A helical minibinder against a bromodomain

The binder covers a largely helical face of a bromodomain-containing protein from Euteleosteomorpha, a group of bony fishes. Aromatic and aliphatic side chains run across this face, bordered by charged and polar ones. The 85-residue binder lays its first helix along it and meets one end with its second.

Target sequence: LTPVNHKAVPGYRKVIKKPVDFSTIREKLITNQYSNWETFIVDVNLIFENCERFNEDDSEIGRADHSMRIFFDKRWAELLM

Starting binder: MSKISKEMKEEMLEIVDEEIDRAKELIEYIRRKLKESDEGELSIEEIRELIQLVMMIARQFGYGEVVPELRKELEELIRRKEEKQ

A model of the two together, with the target as the first chain:
Amino acid sequence: LTPVNHKAVPGYRKVIKKPVDFSTIREKLITNQYSNWETFIVDVNLIFENCERFNEDDSEIGRADHSMRIFFDKRWAELLM
Amino acid sequence: MSKISKEMKEEMLEIVDEEIDRAKELIEYIRRKLKESDEGELSIEEIRELIQLVMMIARQFGYGEVVPELRKELEELIRRKEEKQ
């Protein structure tokens, strides 16, 4: 997996100030770039917040994003048990 | 302070990989829809919706070279359908 070339997605960088993706998060985990798990959660939330800022809740993309967030929240809650 | 233990790191990677696996499922869905389009099943609007989904996958998952290839295939299908009209 490689980070997205943000220059190839017109208008994306203009709206999104801190683009992040799961491949980048995975690399940061592997290379120990998170000092605590709260900073990891900030990055994961940025992925979903960026998508939600750009898309309406009642669109196909918005619903897919919400489904992925719900999945993450469930798995994260199981980890913290 | 919420430090990341070795065991926690392994579980965090598993969760991230599960989300990445969901992206792979979406890519396979798009590929199945492309196969349907070869058989003449998709409208231009449906193809545009698939392009939007490809762009979402690119933004959230960083799916490098695969995403540009799928986008080009979908855009070429639109071009061909517009020429028939």

All structures and changes in binding described here come from computation, with no measurement behind them. Edited residues belong to the binder, and the residues they touch belong to the target. Each round is compared with the working design, the best so far, which begins as the starting binder.

1. The edits are Leu13 to Ala and Gln60 to Phe. Leu13 rests on target Leu29 and Ile30, while Gln60 touches Ile47 and Cys51 and hydrogen-bonds to Asp65 and the Phe22 backbone. Predicted affinity is about unchanged. Ala13 only grazes Leu29, and Phe60 trades the hydrogen bonds for contact with Asn50, Cys51 and Phe54, so gains and losses may cancel.

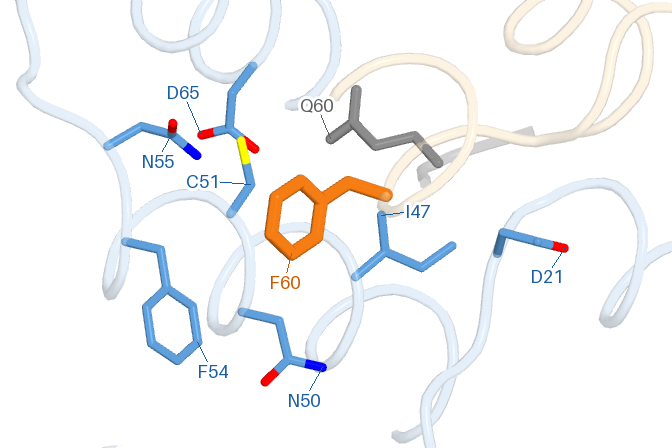
Gln60 to Phe near target Ile47, Cys51, Phe54 and Asp65, with the old side chain gray, the new one orange and target residues blue. Here and below, any dashes link polar atoms that lie close in one sampled model; the text follows the consensus of the predictions, so the two can differ.

2. This round changes Ile20 to Leu and Arg22 to Tyr. Ile20 touches target Phe22, and Arg22 lies against Phe71 and hydrogen-bonds to Ser67. The variant ranks level with the working design. Leu20 adds Ser23 and Tyr22 shifts to Met68, suggesting that the Ser67 bond is dispensable.

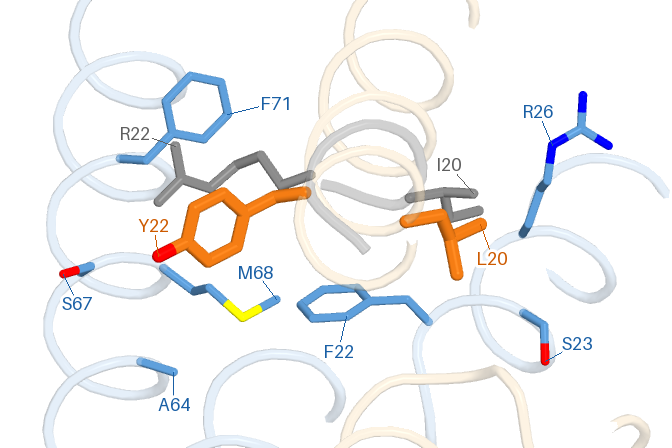
Arg22 to Tyr and Ile20 to Leu, with target Phe22, Ser23, Ser67, Met68 and Phe71.

3. Next come Lys3 to Ala, Glu11 to Asp and Arg59 to His. Glu11 touches target Leu79, and the other two only skim the surface. Predicted binding holds steady. Asp11 keeps Leu79 and His59 meets Asn50, modest changes at what appear to be tolerant edge positions.

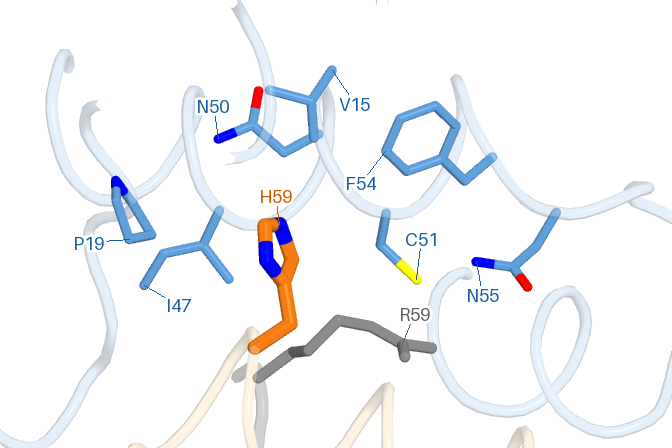
Arg59 to His, with target Ile47, Asn50, Cys51 and Phe54.

4. The edits are Ser2 to Lys, Phe61 to Gly and Gly62 to Ala. Ser2 hydrogen-bonds to target Glu38 and the Trp37 backbone, Phe61 sits against Phe22 and Met68, and Gly62 brushes Asp21 and Ser23. The variant is predicted to bind more weakly. Lys2 gains a salt bridge to Glu38 and Ala62 a backbone hydrogen bond to Ser23, but these probably cannot repay the loss of the ring at 61.

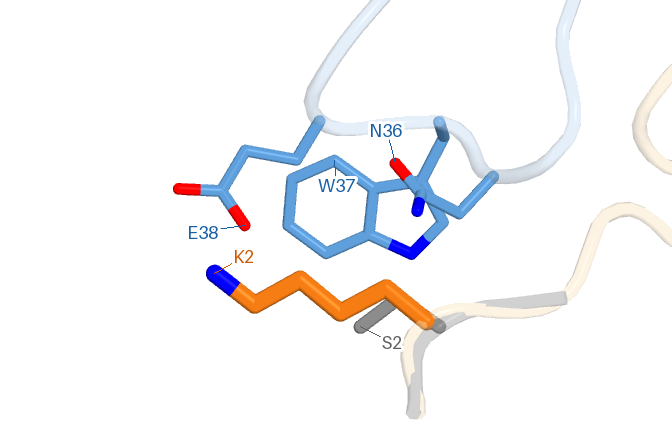
Ser2 to Lys, with target Asn36, Trp37 and Glu38.

5. This round changes Met1 to Ala and Leu13 to Met. Met1 has no lasting contact, and Leu13 lies on target Leu29 and Ile30. The ranking hardly moves. Met13 extends to Arg26 as well, but binder Lys9 lets go of Ile30, perhaps offsetting the gain.

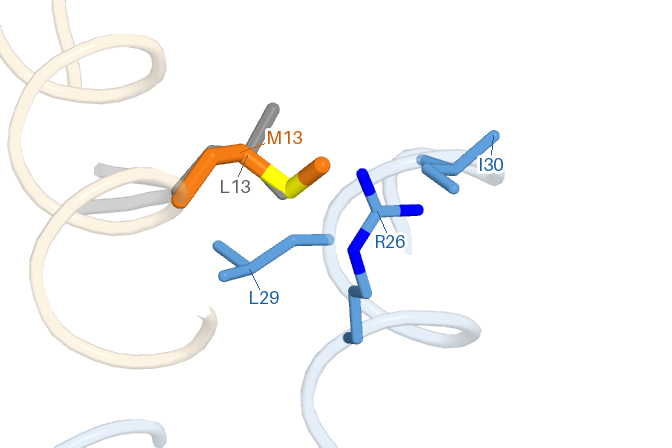
Leu13 to Met, with target Arg26, Leu29 and Ile30.

6. Here the edits are Met8 to Leu, Met12 to Phe and Arg71 to Asn. Met8 touches target Trp37 and Leu79, Met12 nestles among Leu29, Trp37, Phe40 and Trp76, and Arg71 is off the interface. Predicted affinity falls. Leu8 loses Leu79 while Phe12 picks it up. Flexible methionines may fit this aromatic cluster better than a branched chain or rigid ring, though no edit is isolated.

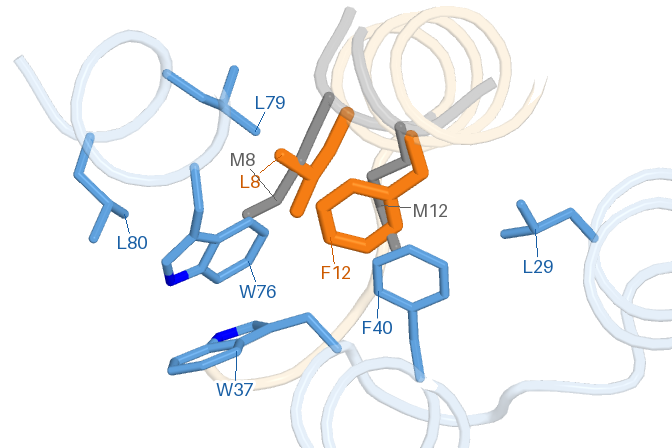
Met12 to Phe and Met8 to Leu, with target Leu29, Trp37, Phe40, Trp76 and Leu79.

7. The round combines Met8 to Val, Glu19 to Phe and Gly62 to Tyr. Met8 spans target Trp37 and Leu79, Glu19 touches Phe22 and Phe71 and hydrogen-bonds to the Phe72 backbone, and Gly62 makes only glancing contact. The variant ranks far worse. Val8 scarcely reaches Leu79, Tyr62 adds nothing, and Phe19 sits among Phe22, Met68, Phe71 and Phe72. Lost packing at 8 and crowding at 19 are both plausible causes.

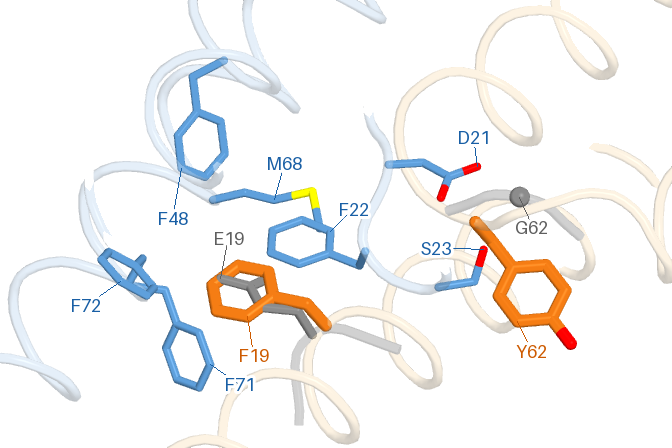
Glu19 to Phe and Gly62 to Tyr, with target Asp21, Phe22, Ser23, Met68, Phe71 and Phe72.

8. The edits are Lys3 to Ser, Leu13 to Pro and Arg59 to Trp. Of these, only Leu13 has firm contacts, with target Leu29 and Ile30. Predicted affinity falls steeply, and the binder cannot be placed reliably. Since position 13 has accepted Ala and Met, proline's disruption of the helix backbone is the leading suspect.

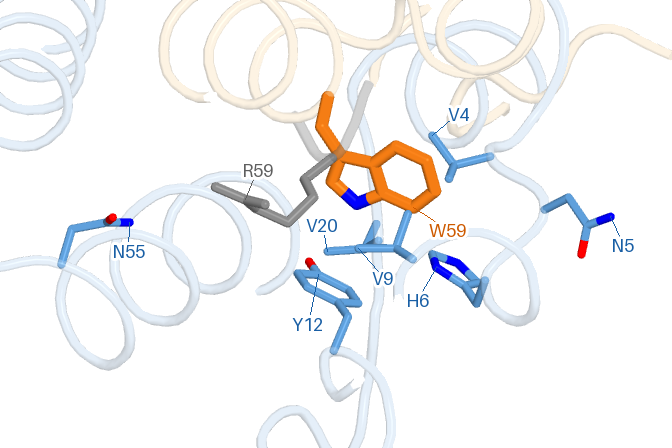
Arg59 to Trp, with the variant laid onto the earlier design's pose, near target Val4, Val9, Tyr12, Val20 and Asn55.

9. This round changes Glu19 to Leu and Arg71 to Ala. Glu19 lies between target Phe22 and Phe71, bonded to the Phe72 backbone, and Arg71 has no steady partner. The variant is predicted to bind about as tightly as before. Leu19 gives up the hydrogen bond and adds Met68, apparently an even trade.

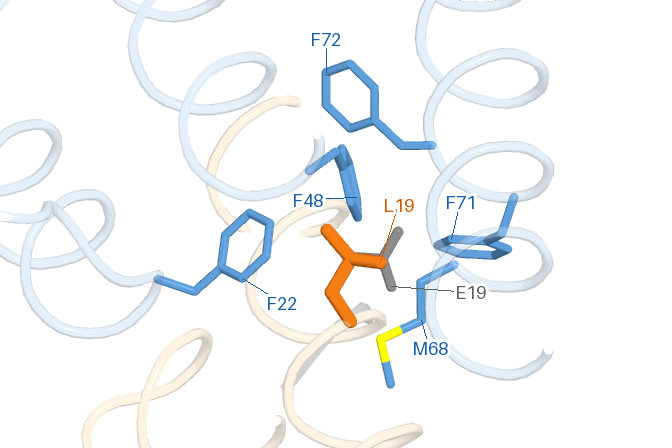
Glu19 to Leu, with target Phe22, Met68, Phe71 and Phe72.

10. Next are Met1 to Ser and Val16 to Ile. Met1 is free of steady contact, while Val16 touches target Phe22, Arg26 and Phe40. Predicted affinity stays much the same. Ile16 also reaches Ile25, so the site seems to have room for an extra carbon without clearly rewarding it.

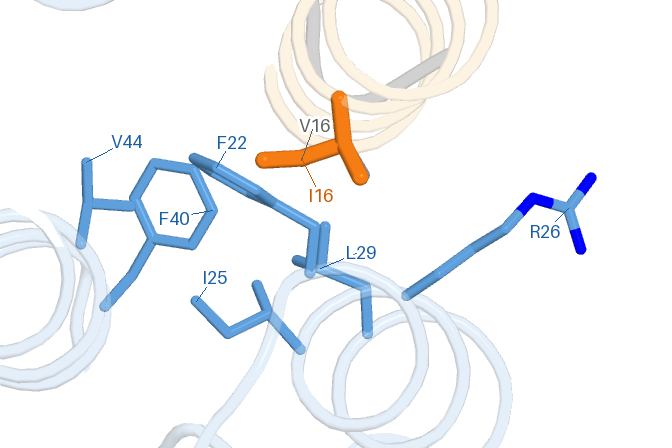
Val16 to Ile, with target Phe22, Ile25, Arg26 and Phe40.

11. The edits are Met12 to Lys and Glu18 to Ile. Met12 occupies the target's cluster of Leu29, Trp37, Phe40 and Trp76, and Glu18 touches Phe71 and forms a salt bridge with Arg75. The variant is predicted to bind far more weakly, with no dependable placement. Burying a charge at 12 is the likeliest cost, though Ile18 also cannot form the salt bridge.

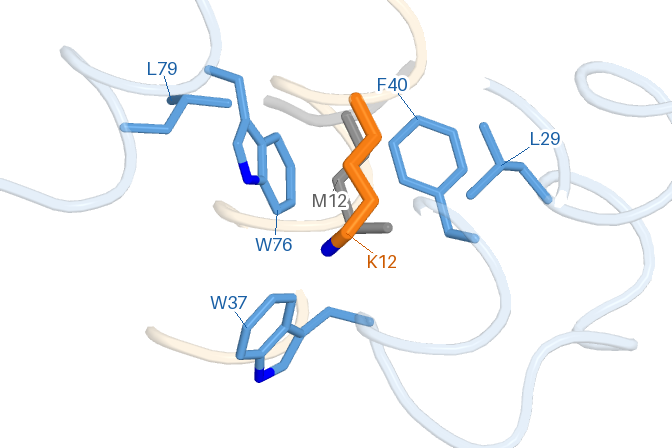
Met12 to Lys, with target Leu29, Trp37, Phe40, Trp76 and Leu79.

12. This round pairs Ile4 to Ala with Glu19 to Tyr. Ile4 covers target Tyr34, Asn36 and Trp37, and Glu19 meets Phe22, Phe71 and the Phe72 backbone. The ranking is much worse. Tyr19 hydrogen-bonds to the backbones of Met68 and Phe72, but Ala4 and binder Ser2 both lose their contacts. The released N-terminus, the bulky ring or both may be responsible.

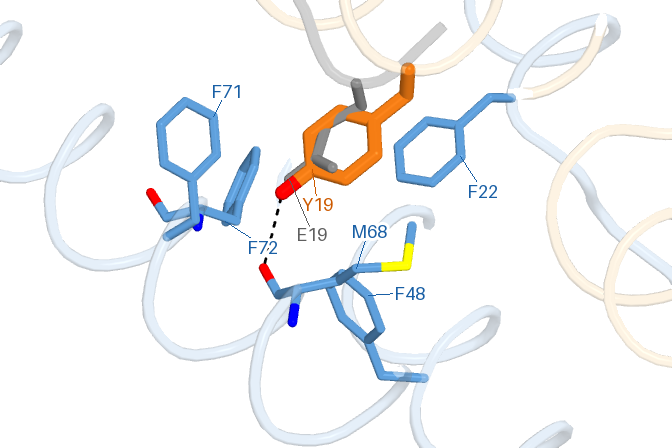
Glu19 to Tyr, with target Phe22, Phe48, Met68, Phe71 and Phe72.

13. The edits are Glu49 to Leu, Arg59 to Lys and Arg71 to Ala. Glu49 sits near the like charge of target Glu60, Arg59 skims the surface, and Arg71 is clear of it. Predicted binding is essentially unaltered. Leu49 removes the repulsion and binder Leu53 and Ile57 gain contacts, but binder Gln60 loses its hydrogen bonds, which may even things out.

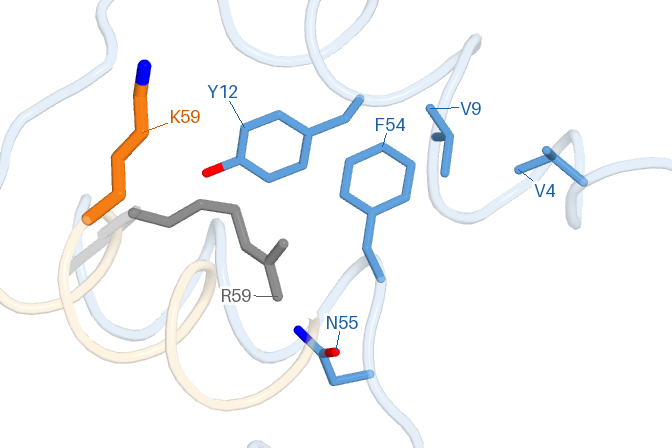
Arg59 to Lys, with target Val4, Val9, Tyr12, Phe54 and Asn55.

14. This round combines Glu19 to Leu and Met56 to Trp. Glu19 contacts target Phe22, Phe71 and the Phe72 backbone, and Met56 touches Ile61 and Ala64. The variant is predicted to bind more tightly and becomes the working design, carrying both edits forward. Trp56 keeps the old contacts and spreads to Cys51, Asp65 and Met68, while Leu19 also meets Met68. Because Leu19 was neutral in round 9, the broad indole ring probably supplies the gain, alone or together with it.

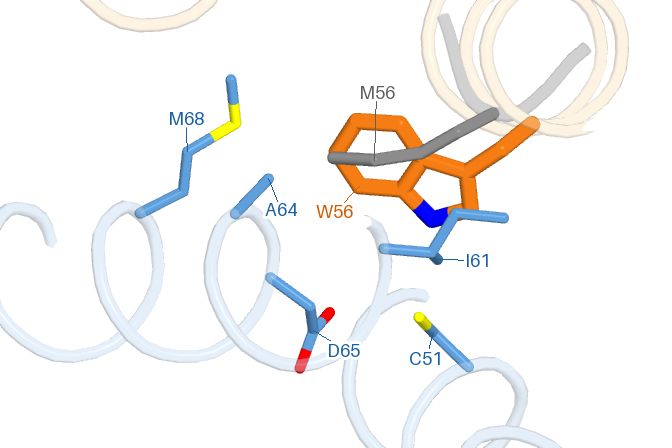
Met56 to Trp, with target Cys51, Ile61, Ala64, Asp65 and Met68.

15. The edits are Glu7 to Asn, Val16 to Ile and Arg22 to Met. Glu7 has no steady contact, Val16 now touches target Arg26 and Phe40, and Arg22 lies on Met68 and Phe71 and bonds to Ser67. Predicted affinity rises, and all three edits join the working design. Ile16 adds Phe22 and Ile25, and Met22 covers Met68 and Phe71 without a charge. A more continuous nonpolar surface may explain the gain, but Ile16 was neutral in round 10 and no single edit can be credited.

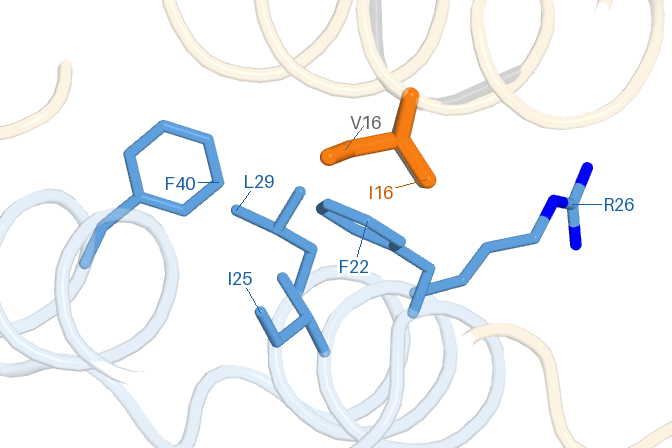
Val16 to Ile, with target Phe22, Ile25, Arg26, Leu29 and Phe40.

16. Next come Leu13 to Val and Glu18 to Gly. Leu13 touches target Leu29 and Ile30, and Glu18 touches Phe71 and pairs with Arg75. The variant ranks about the same. Val13 keeps only Leu29 and Gly18 loses the salt bridge. That bridge seems expendable, perhaps because binder Glu14 also pairs with Arg75, which points further to Lys12 in round 11.

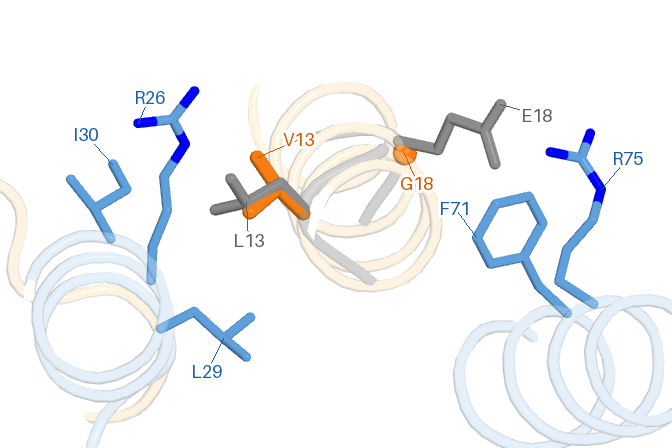
Leu13 to Val and Glu18 to Gly, with target Leu29, Ile30, Phe71 and Arg75.

17. The edits are Lys9 to Met, Met22 to His and Phe61 to Arg. Lys9 hydrogen-bonds to target Asn32 and the backbones of Leu29 and Ile30, Met22 covers Met68 and Phe71, and Phe61 rests on Phe22 and Met68. Predicted affinity drops sharply. Met9 loses the hydrogen bonds, His22 loses Phe71, and Arg61 only grazes Ser23. Any could contribute, and losing Phe61 echoes round 4.

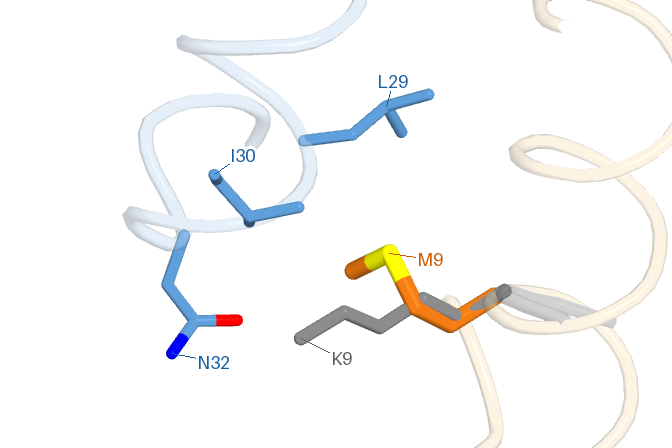
Lys9 to Met, with target Leu29, Ile30 and Asn32.

18. This round changes Ile15 to Trp, Leu19 to Phe and Gln60 to Ile. Ile15 touches target Phe72, Arg75 and Trp76, Leu19 touches Phe22, Met68 and Phe71, and Gln60 bonds to the backbones of Phe22 and Ile47. The variant ranks far worse. Trp15 adds Phe40 and Leu79, Phe19 adds Phe48 and Phe72, and Ile60 trades its Ile47 bond for nonpolar contact. The contacts do not explain so large a fall, though the rings may be too big for their sites.

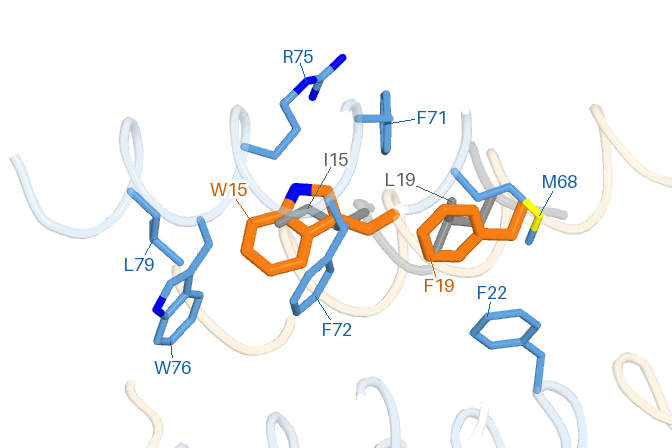
Ile15 to Trp and Leu19 to Phe, with target Phe22, Met68, Phe71, Phe72, Arg75, Trp76 and Leu79.

19. The edits are Ile16 to Tyr, Ile20 to Trp and Phe61 to Met. Ile16 fits among target Phe22, Ile25, Arg26 and Phe40, Ile20 brushes Arg26, and Phe61 lies on Phe22 and Met68. The variant is predicted to bind much more weakly, and its position on the target is uncertain. Large rings a helical turn apart may prevent the helix from seating, and Phe61 is again gone.

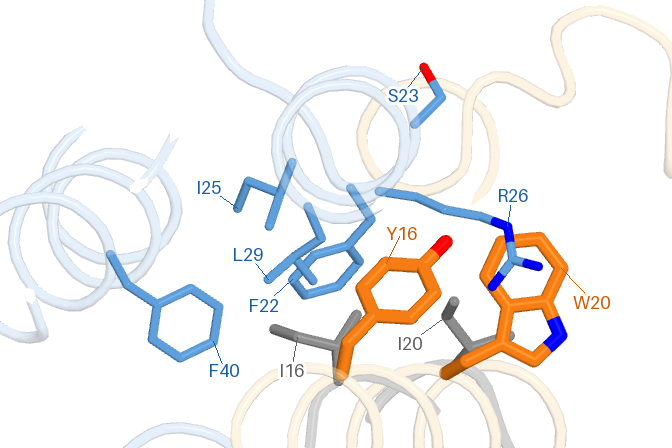
Ile16 to Tyr and Ile20 to Trp, with target Phe22, Ser23, Ile25, Arg26, Leu29 and Phe40.

The best design overall comes from round 15. It carries Glu7 to Asn, Val16 to Ile, Glu19 to Leu, Arg22 to Met and Met56 to Trp, and it ranks better than the start, with a confidently modelled interface.

Final binder: MSKISKNMKEEMLEIIDELIDMAKELIEYIRRKLKESDEGELSIEEIRELIQLVMWIARQFGYGEVVPELRKELEELIRRKEEKQ

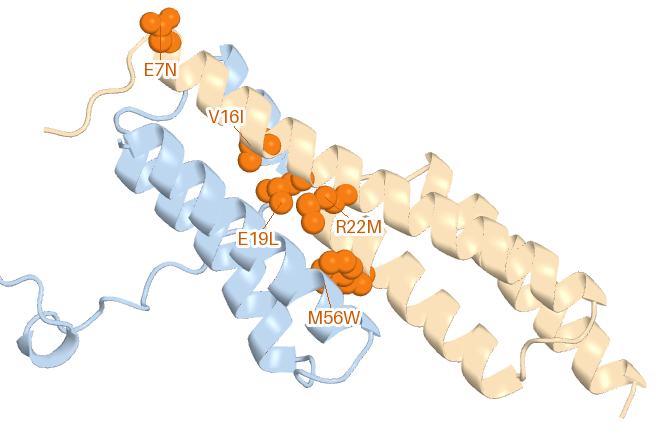
The final complex, with the target pale blue, the binder pale orange and the side chains that differ from the start as orange spheres.

For this target, the predictions favor an unbroken first helix with medium-sized nonpolar side chains. These are binder Met8 and Met12 at the target's Trp37 cluster, Ile15 against Phe72 and Trp76, Ile or Val at 16 by Phe40, and Leu19 and Met22 over Met68 and Phe71, although Glu also serves at 19. Large rings are favored on the second helix, with Trp56 spanning target Cys51, Ile61 and Met68, and Phe61 against Phe22 and Met68. At the margin, binder Ile4 and the hydrogen-bonding Lys9 look worth keeping, while positions 13, 18 and 59 allow some variety.

The predictions disfavor proline in the first helix, a charge or ring at 12, aromatic side chains at 15, 16 or 19, and replacing Met8 or Phe61. Each of these came with other edits, so the individual blame is inferred.